# Side-chain replacements in a minibinder against a Thermoplasmatales protein

The target was a polymerase nucleotidyl transferase domain-containing protein from unclassified Thermoplasmatales.

Target sequence: MDIFLENDLKRLRYLKNYEKVAESVKAICLKHDSKARVILFGSVLRGNWTGDSDIDLLVILQAPAAKDRITVDVWRKIEAPVEIHFSSEEMFKNWYMKFLDVYSEI

Starting binder sequence: MEKLFYELLKAKNSAELKAVFKENASLLKELSKVVSPEDIVNAFEDFFDENGFGDSDFDRDPPRFLAKQLVKLYRRLVR

Backbone model:
Amino acid sequence: MDIFLENDLKRLRYLKNYEKVAESVKAICLKHDSKARVILFGSVLRGNWTGDSDIDLLVILQAPAAKDRITVDVWRKIEAPVEIHFSSEEMFKNWYMKFLDVYSEI
Amino acid sequence: MEKLFYELLKAKNSAELKAVFKENASLLKELSKVVSPEDIVNAFEDFFDENGFGDSDFDRDPPRFLAKQLVKLYRRLVR
Repeated sequence: MDIFLENDLKRLRYLKNYEKVAESVKAICLKHDSKARVILFGSVLRGNWTGDSDIDLLVILQAPAAKDRITVDVWRKIEAPVEIHFSSEEMFKNWYMKFLDVYSEI
Repeated sequence: MEKLFYELLKAKNSAELKAVFKENASLLKELSKVVSPEDIVNAFEDFFDENGFGDSDFDRDPPRFLAKQLVKLYRRLVR
């Protein structure tokens, strides 16, 4: 099995196990902001994902300075195809919620 | 493309957002022939900055989120 096919199979396994991936991301977030919230949304939650899909996460921070540290740690530690967006509590309530039809807090 | 971006920002809920996409389906199909996903993201980020909608702590996250949703819907239209 060549390296490119092996990486594609890893990606599919992560997409099937998106809840474990989200929990791993939340653990990283909590190390830098103990009140961080992680919201899962997108195609993995709806069940219509493909091999090109990402695991979509919205991370709600109380400490904005944590964003850069979380980004570095996720890049270093998370192999899964995650797409992360950051928000304040206020921006989640006033902006993001109008675009999210199905979501789940981790 | 500015009109589309403005309508997207004025949408108050998921249903209004979907209506904006449906009303602009012909435009989106035409744009798909000449504009890359990255171009859409950059254009929306610039539009957001120019119109003062950004959060200073997370200024690139909201327009990037909306552009990614637009790209996903756009890919369904070209299929």

All structures were computed, and every effect on binding is a prediction drawn from them rather than a measurement.

## 1. Variant P62Q

The replacement P62Q, in binder helix 4, was predicted to improve binding greatly. Proline had rested against target M91 and W95, and glutamine kept both contacts while also reaching target Y96. Its longer side chain may have covered this largely aromatic patch more fully, and removing proline may also have eased a backbone constraint. This variant became the best design so far.

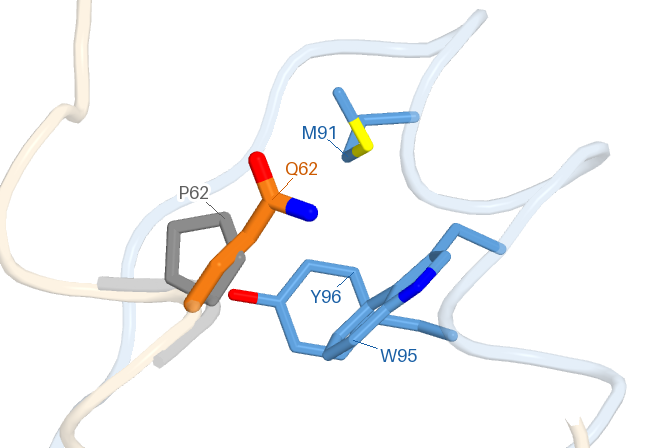
P62Q beside target M91, W95 and Y96, with the old side chain in gray, the new one in orange and target residues in blue. The close-ups each come from a single predicted structure, whose polar contacts are dashed; the text follows the consensus of the predictions, so the two can differ.

## 2. Variant L66I

Predicted affinity decreased when L66I was added in helix 4. Isoleucine touched target W95 and F99 just as leucine had, and binder Q62 even gained a backbone hydrogen bond with target Y96, so the contacts did not explain the loss. Branching close to the backbone may have suited the helix or the neighboring rings less well. Leucine was retained.

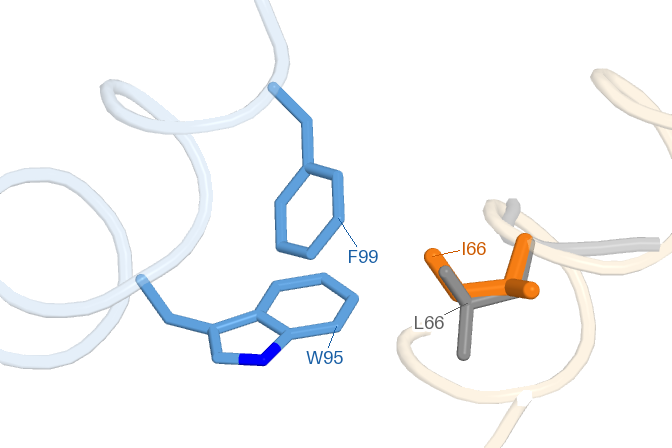
L66I with target W95 and F99.

## 3. Variant F65W

The calculation strongly disfavored F65W, also in helix 4. Phenylalanine had nestled among target F41, H85, W95, Y96, F99 and L100. Tryptophan lost the contact with L100, while binder N13 parted from target K98 and binder L66 from target F99. The larger ring probably fitted this hydrophobic site poorly and displaced its neighbors, and it was not kept.

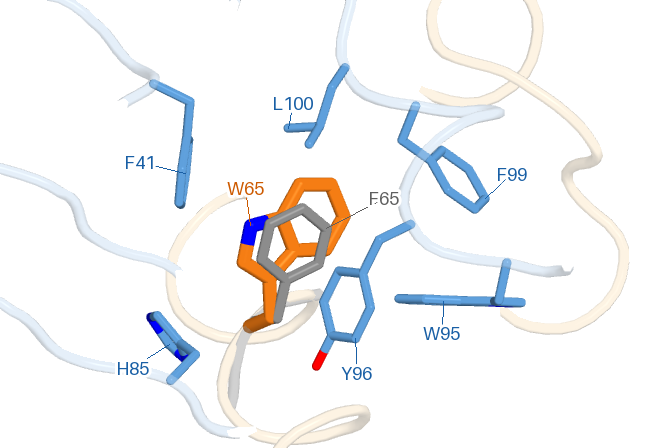
F65W among target F41, H85, W95, Y96, F99 and L100.

## 4. Variant E16D+F58Y+P63A

The variant E16D+F58Y+P63A was predicted to bind better than the best design so far. At binder loop position 58, tyrosine preserved the contacts with target P64, F86, S87 and S88, gave up L61 and K67, and reached M91. Binder D57 gained a backbone hydrogen bond with target K67. Binder positions 16 (helix 2) and 63 (helix 4) had no lasting contact with the target before or after.

The tyrosine may have reseated the loop, or alanine may have steadied the helix, but no replacement could be credited individually. All three were carried forward with P62Q.

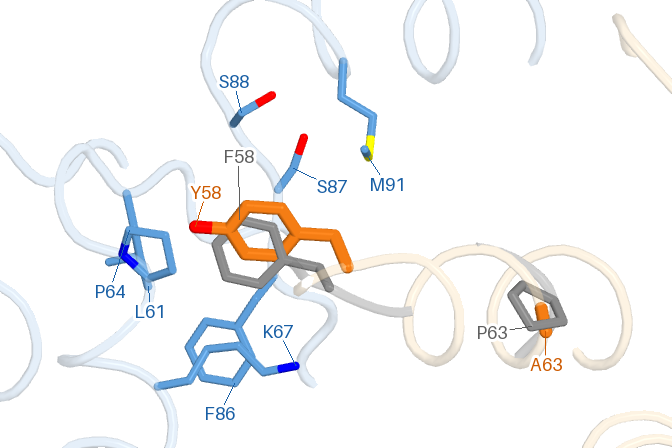
F58Y and P63A, shown with target L61, P64, K67, F86, S87, S88 and M91.

## 5. Variant K68R

Predicted affinity was essentially unchanged by K68R in helix 4. Lysine had formed a salt bridge with target D54 and leaned against target E83. Arginine kept these and added salt bridges to target D56 and E83, while binder D61 and R64 gained contacts with target H85 and E83, respectively. However, binder R76 came near target R46, and repulsion between them may have offset the gains. Lysine stayed.

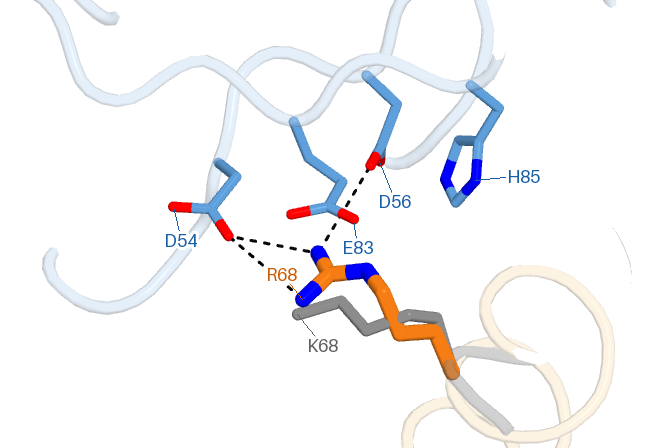
K68R with target D54, D56, E83 and H85.

## 6. Variant S14N+D57V+K68R

The combination S14N+D57V+K68R was predicted to be harmless but no improvement. In helix 2, binder N14 kept serine's backbone hydrogen bond with target K98, and also touched target F99 and bonded to its backbone. Binder loop residue 57 lost its contact with target P64, and binder R68 again paired with target D54, D56 and E83. Binder D61 engaged target H85, while binder R76 again approached target R46. The added polar contacts brought no net predicted benefit, and the variant was set aside.

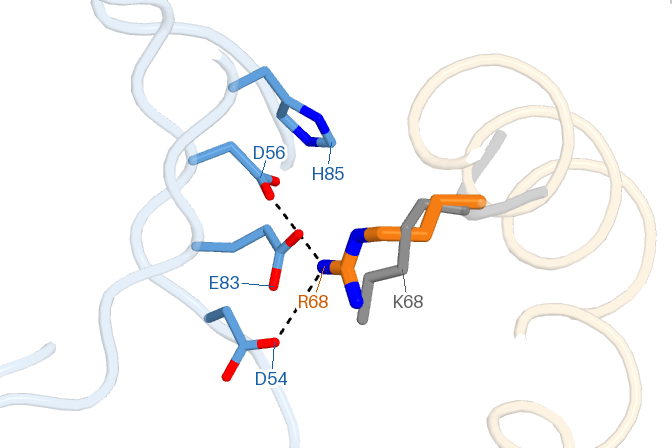
The K68R replacement of this variant, with target D54, D56, E83 and H85.

## 7. Variant D57V

On its own, D57V was neither favored nor disfavored by the calculation. Valine lost aspartate's contact with target P64 but preserved the backbone hydrogen bond with target K67. Elsewhere, binder D61 met target H85 and binder R76 neared target R46. The negative charge at this loop position therefore seemed dispensable, although aspartate remained in the design.

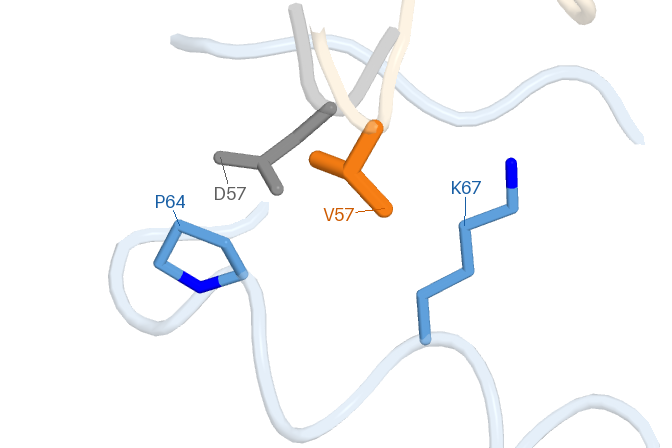
D57V beside target P64 and K67.

## 8. Variant K12E+K68R+Q69R

Together, K12E+K68R+Q69R were predicted to impair binding. Binder loop residue 12 only grazed target K98 and F99 in either form. In helix 4, Q69 had scarcely reached target F41, whereas R69 lay against it and formed a salt bridge with target D56. Binder R68 touched target H85 and paired with E83 instead of D54. Target E83 also gained a salt bridge with binder K72 and lost the one with binder R64. The crowded basic residues may have competed for the same acidic partners, though the charge reversal at position 12 could also have contributed. None was kept.

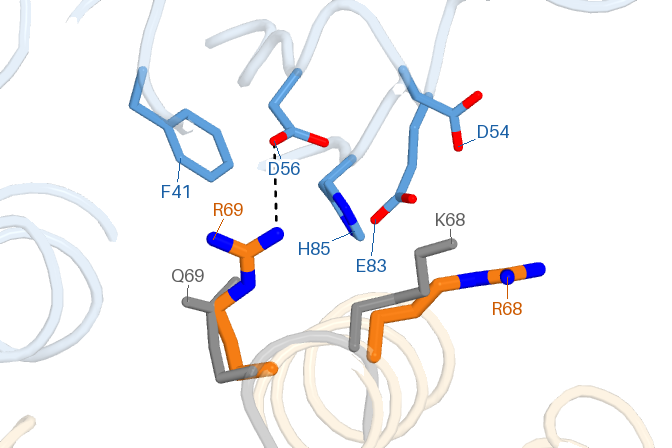
K68R and Q69R with target F41, D54, D56, E83 and H85.

## 9. Variant N13D

The loop replacement N13D left predicted affinity about where it was. Aspartate lay against target K98 as asparagine had, without forming the salt bridge that their opposite charges might suggest. Binder R76 also drew close to the like-charged target R46. Asparagine was retained.

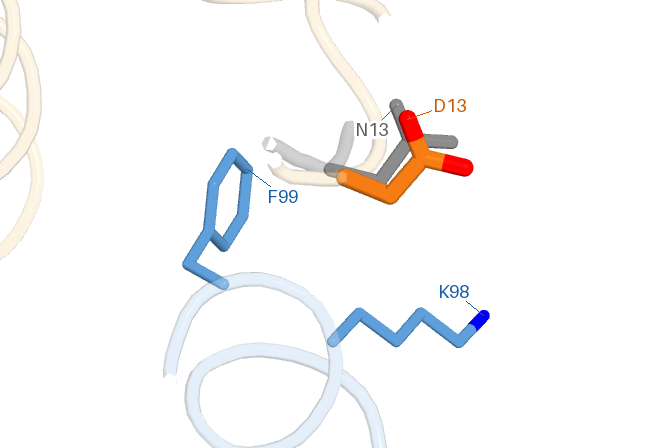
N13D near target K98 and F99.

## 10. Variant R64K+F65V+K72I

Predicted affinity decreased sharply with R64K+F65V+K72I, all in helix 4. Previously, binder R64 had paired with target E83 and touched H85, binder K72 had paired with target D56, and binder F65 had filled the aromatic site. The variant could not be placed reliably on the target, so its contacts were unknown. Valine plausibly left the site underfilled, and isoleucine could not supply a salt bridge, but the effects were inseparable. The variant was discarded.

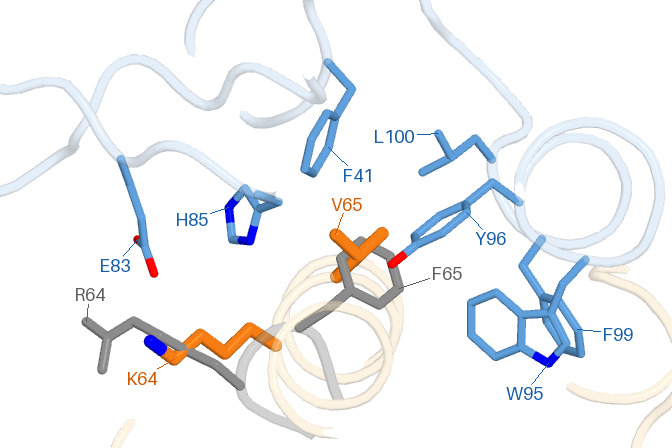
F65V and R64K with target F41, E83, H85, W95, Y96, F99 and L100.

## 11. Variant S14N

Taken alone, S14N in helix 2 was predicted to be neutral. The backbone-to-backbone hydrogen bond with target K98 gave way to contact with target F99 and a hydrogen bond to its backbone. Binder R79 also gained a salt bridge with target D52. The two arrangements appeared to be of similar value, and serine stayed.

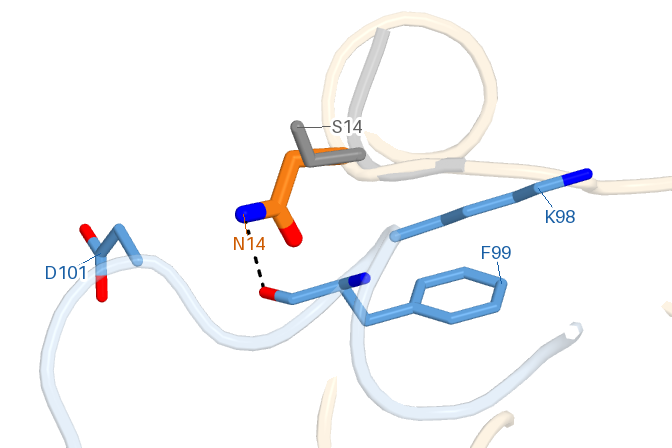
S14N with target K98, F99 and D101.

## 12. Variant K12R+Y58P+F65M

The variant K12R+Y58P+F65M was predicted to bind far worse and was dropped. No dependable bound arrangement emerged. Binder K12 had been peripheral, but Y58 had covered target P64, F86, S87, S88 and M91, and binder F65 had occupied the aromatic site. Losing both rings was a likely cause, perhaps compounded by proline restricting the loop.

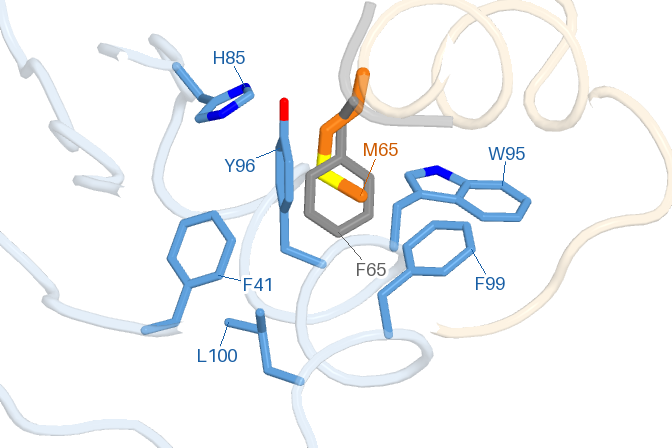
F65M among target F41, H85, W95, Y96, F99 and L100.

## 13. Variant L17T+D61E+F65W

The set L17T+D61E+F65W was predicted to be very harmful, and its position on the target was uncertain. Binder L17, in helix 2, had made a hydrophobic contact with target F99. Binder D61, in helix 4, had formed a salt bridge with target K67 while touching target F86 and hydrogen bonding to its backbone. Because F65W alone had been strongly disfavored, the result revealed little about the smaller threonine or the longer glutamate. The design was left unchanged.

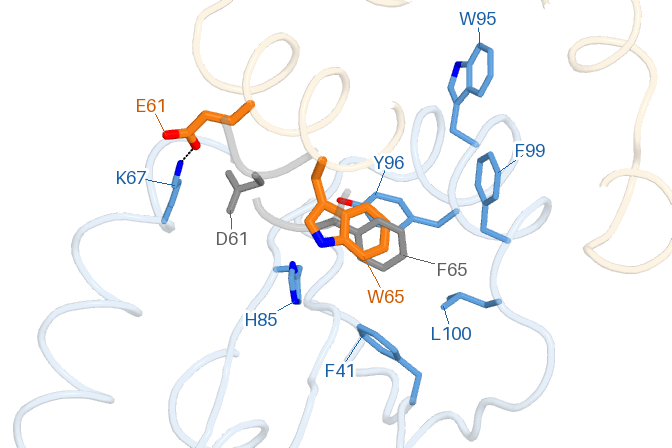
F65W and D61E with target F41, K67, H85, W95, Y96, F99 and L100.

## 14. Variant D57E+R64S+L66V

The calculation disfavored D57E+R64S+L66V. Binder E57 no longer held target P64 or K67, and the short, uncharged S64 lost arginine's salt bridge with target E83 and its contact with H85. Binder V66 still touched target W95 and F99. Although unchanged itself, binder Y58 came away from target P64, F86 and S87, which suggested a loosened loop. Binder K72 picked up target E83, apparently without compensating, and binder R76 approached target R46. These replacements were not adopted.

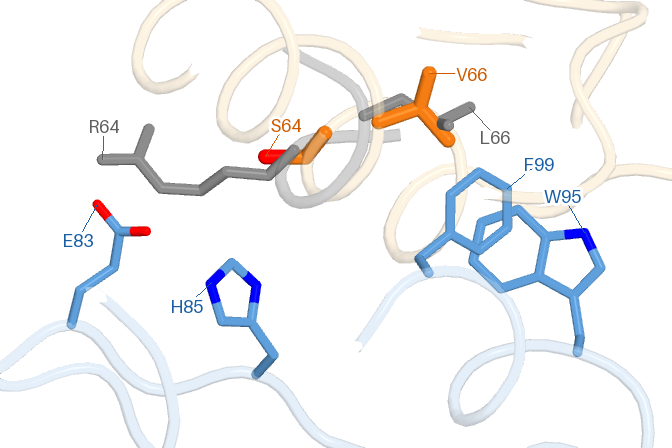
L66V and R64S with target E83, H85, W95 and F99.

## 15. Variant K12L+Q62H+F65Y

A large decrease in predicted affinity followed K12L+Q62H+F65Y. The modeled complex was too uncertain to yield new contacts. Binder K12 had only brushed the target, whereas Q62 and F65 had both adjoined target W95 and Y96. Tyrosine's hydroxyl may have been hard to accommodate in the hydrophobic site, or histidine may have fitted less well than the flexible glutamine. The variant was rejected.

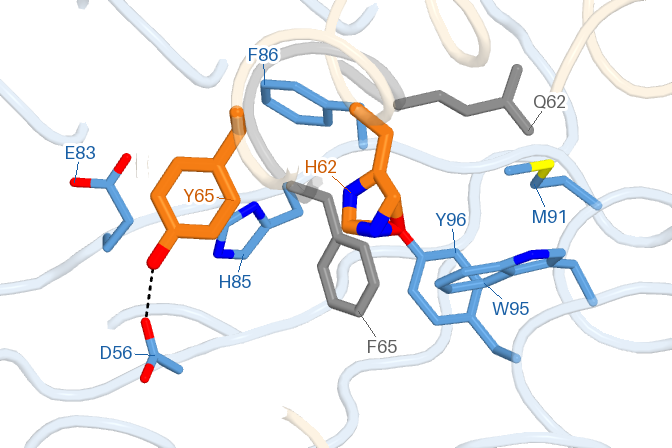
F65Y and Q62H with target D56, E83, H85, F86, M91, W95 and Y96.

## 16. Variant Q62E+F65Q+K72R

The helix 4 combination Q62E+F65Q+K72R was predicted to impair binding severely, and no trustworthy placement was found. Arginine preserved the charge that had paired binder K72 with target D56. The other replacements put an acid and a polar amide where the binder had met the hydrophobic surface around target W95 and Y96, making them the likelier causes. Nothing was carried forward.

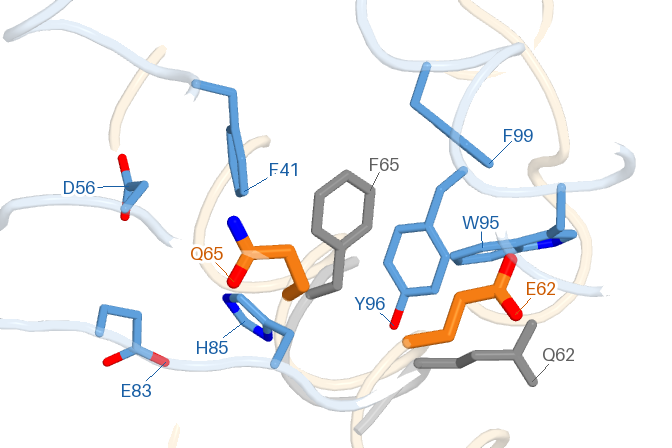
F65Q and Q62E, laid onto the earlier design's pose, with target F41, D56, E83, H85, W95, Y96 and F99.

## 17. Variant Q62D

With Q62D alone, the design was predicted to bind far worse. Glutamine had spanned target M91, W95 and Y96, whereas the aspartate variant had no reliably modeled position. Since the compact, uncharged proline had supported an interface, shorter reach seemed an incomplete explanation. The cost of burying a negative charge against this patch was a plausible one, consistent with the variant containing Q62E. Glutamine was kept.

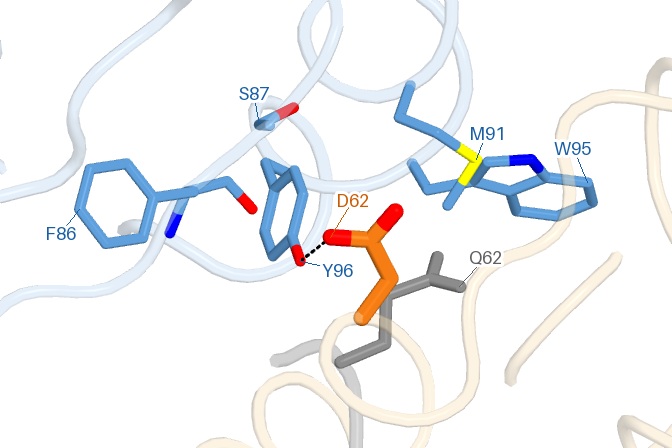
Q62D with target F86, S87, M91, W95 and Y96.

## 18. Variant L9M

The replacement L9M, in helix 1, made no appreciable difference to predicted binding. Neither leucine nor methionine was in sustained contact with the target, and exchanging similarly sized hydrophobic side chains presumably disturbed the binder little. Leucine remained.

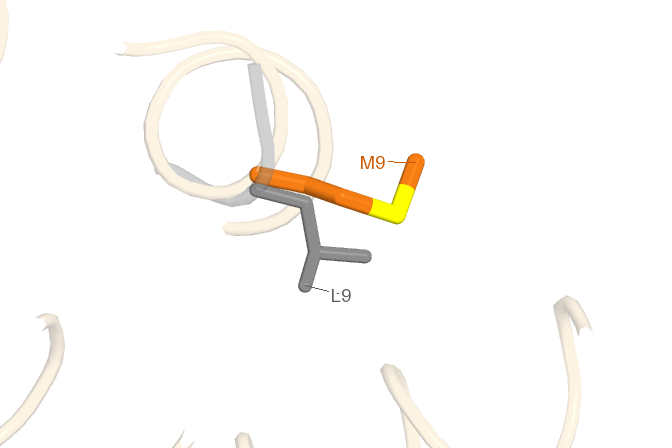
L9M, with no target residue near enough to be drawn.

## 19. Variant A11V+K12F+F65K

The combination A11V+K12F+F65K was heavily disfavored by the calculation and was not retained. Its binding geometry could not be established. Binder loop residues A11 and K12 had made only glancing contacts around target F99, whereas binder F65 had been surrounded by target rings. Placing a charged lysine there was the most probable cause, although the bulkier loop residues could not be excluded.

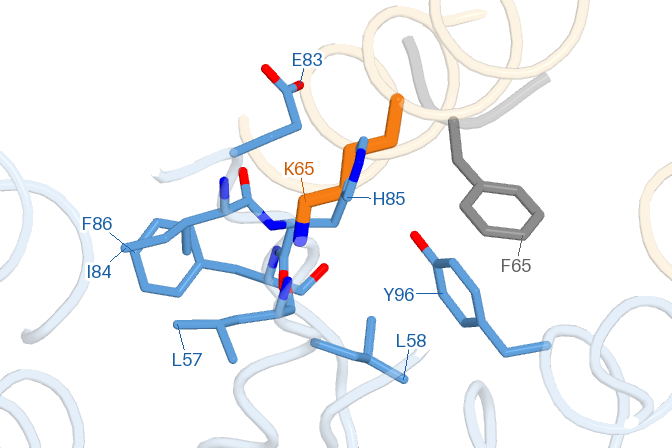
F65K, laid onto the earlier design's pose, with target L57, L58, E83, I84, H85, F86 and Y96.

## The resulting design and the target's preferences

The best design overall was that of variant 4, carrying E16D+F58Y+P62Q+P63A. It was predicted to bind far better than the starting design, and its interface was modeled with confidence.

Final binder sequence: MEKLFYELLKAKNSADLKAVFKENASLLKELSKVVSPEDIVNAFEDFFDENGFGDSDYDRDQARFLAKQLVKLYRRLVR

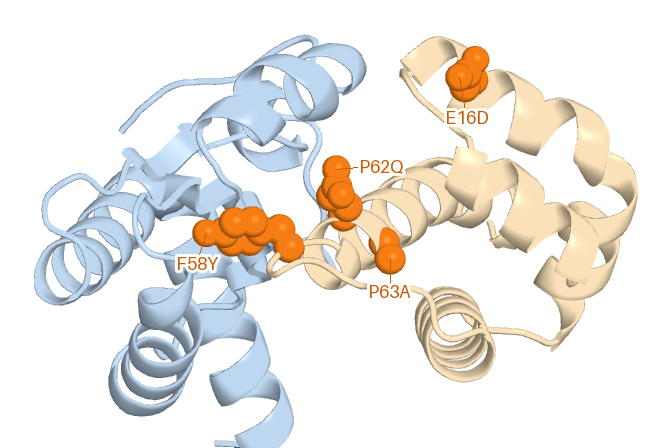
The whole final complex, with the target in pale blue, the binder in pale orange and the side chains that differ from the start as orange spheres.

The predictions favored an interface built on binder helix 4, with phenylalanine at position 65 among target F41, H85, W95, Y96, F99 and L100. Every variant that replaced it fared far worse, although only tryptophan was tested alone. Uncharged glutamine was favored at binder position 62, against target M91, W95 and Y96, and leucine was preferred to isoleucine at position 66. An aromatic residue at loop position 58 extended the interface, but tyrosine's advantage there was seen only together with D16 and A63.

Around this core, the favored design paired binder D61 with target K67, and binder R64, K68 and K72 with target E83, D54 and D56, respectively. Binder N13, S14 and L17 lay along target K98 and F99. Single replacements at binder positions 9, 13, 14, 57 and 68 were tolerated without predicted gain, even when they added salt bridges. The predictions argued chiefly against changing the size or polarity of binder residue 65 and against an acid at 62. Less strongly, they discouraged branching near the backbone at 66 and, on the evidence of combined replacements only, removing or crowding the basic residues of helix 4.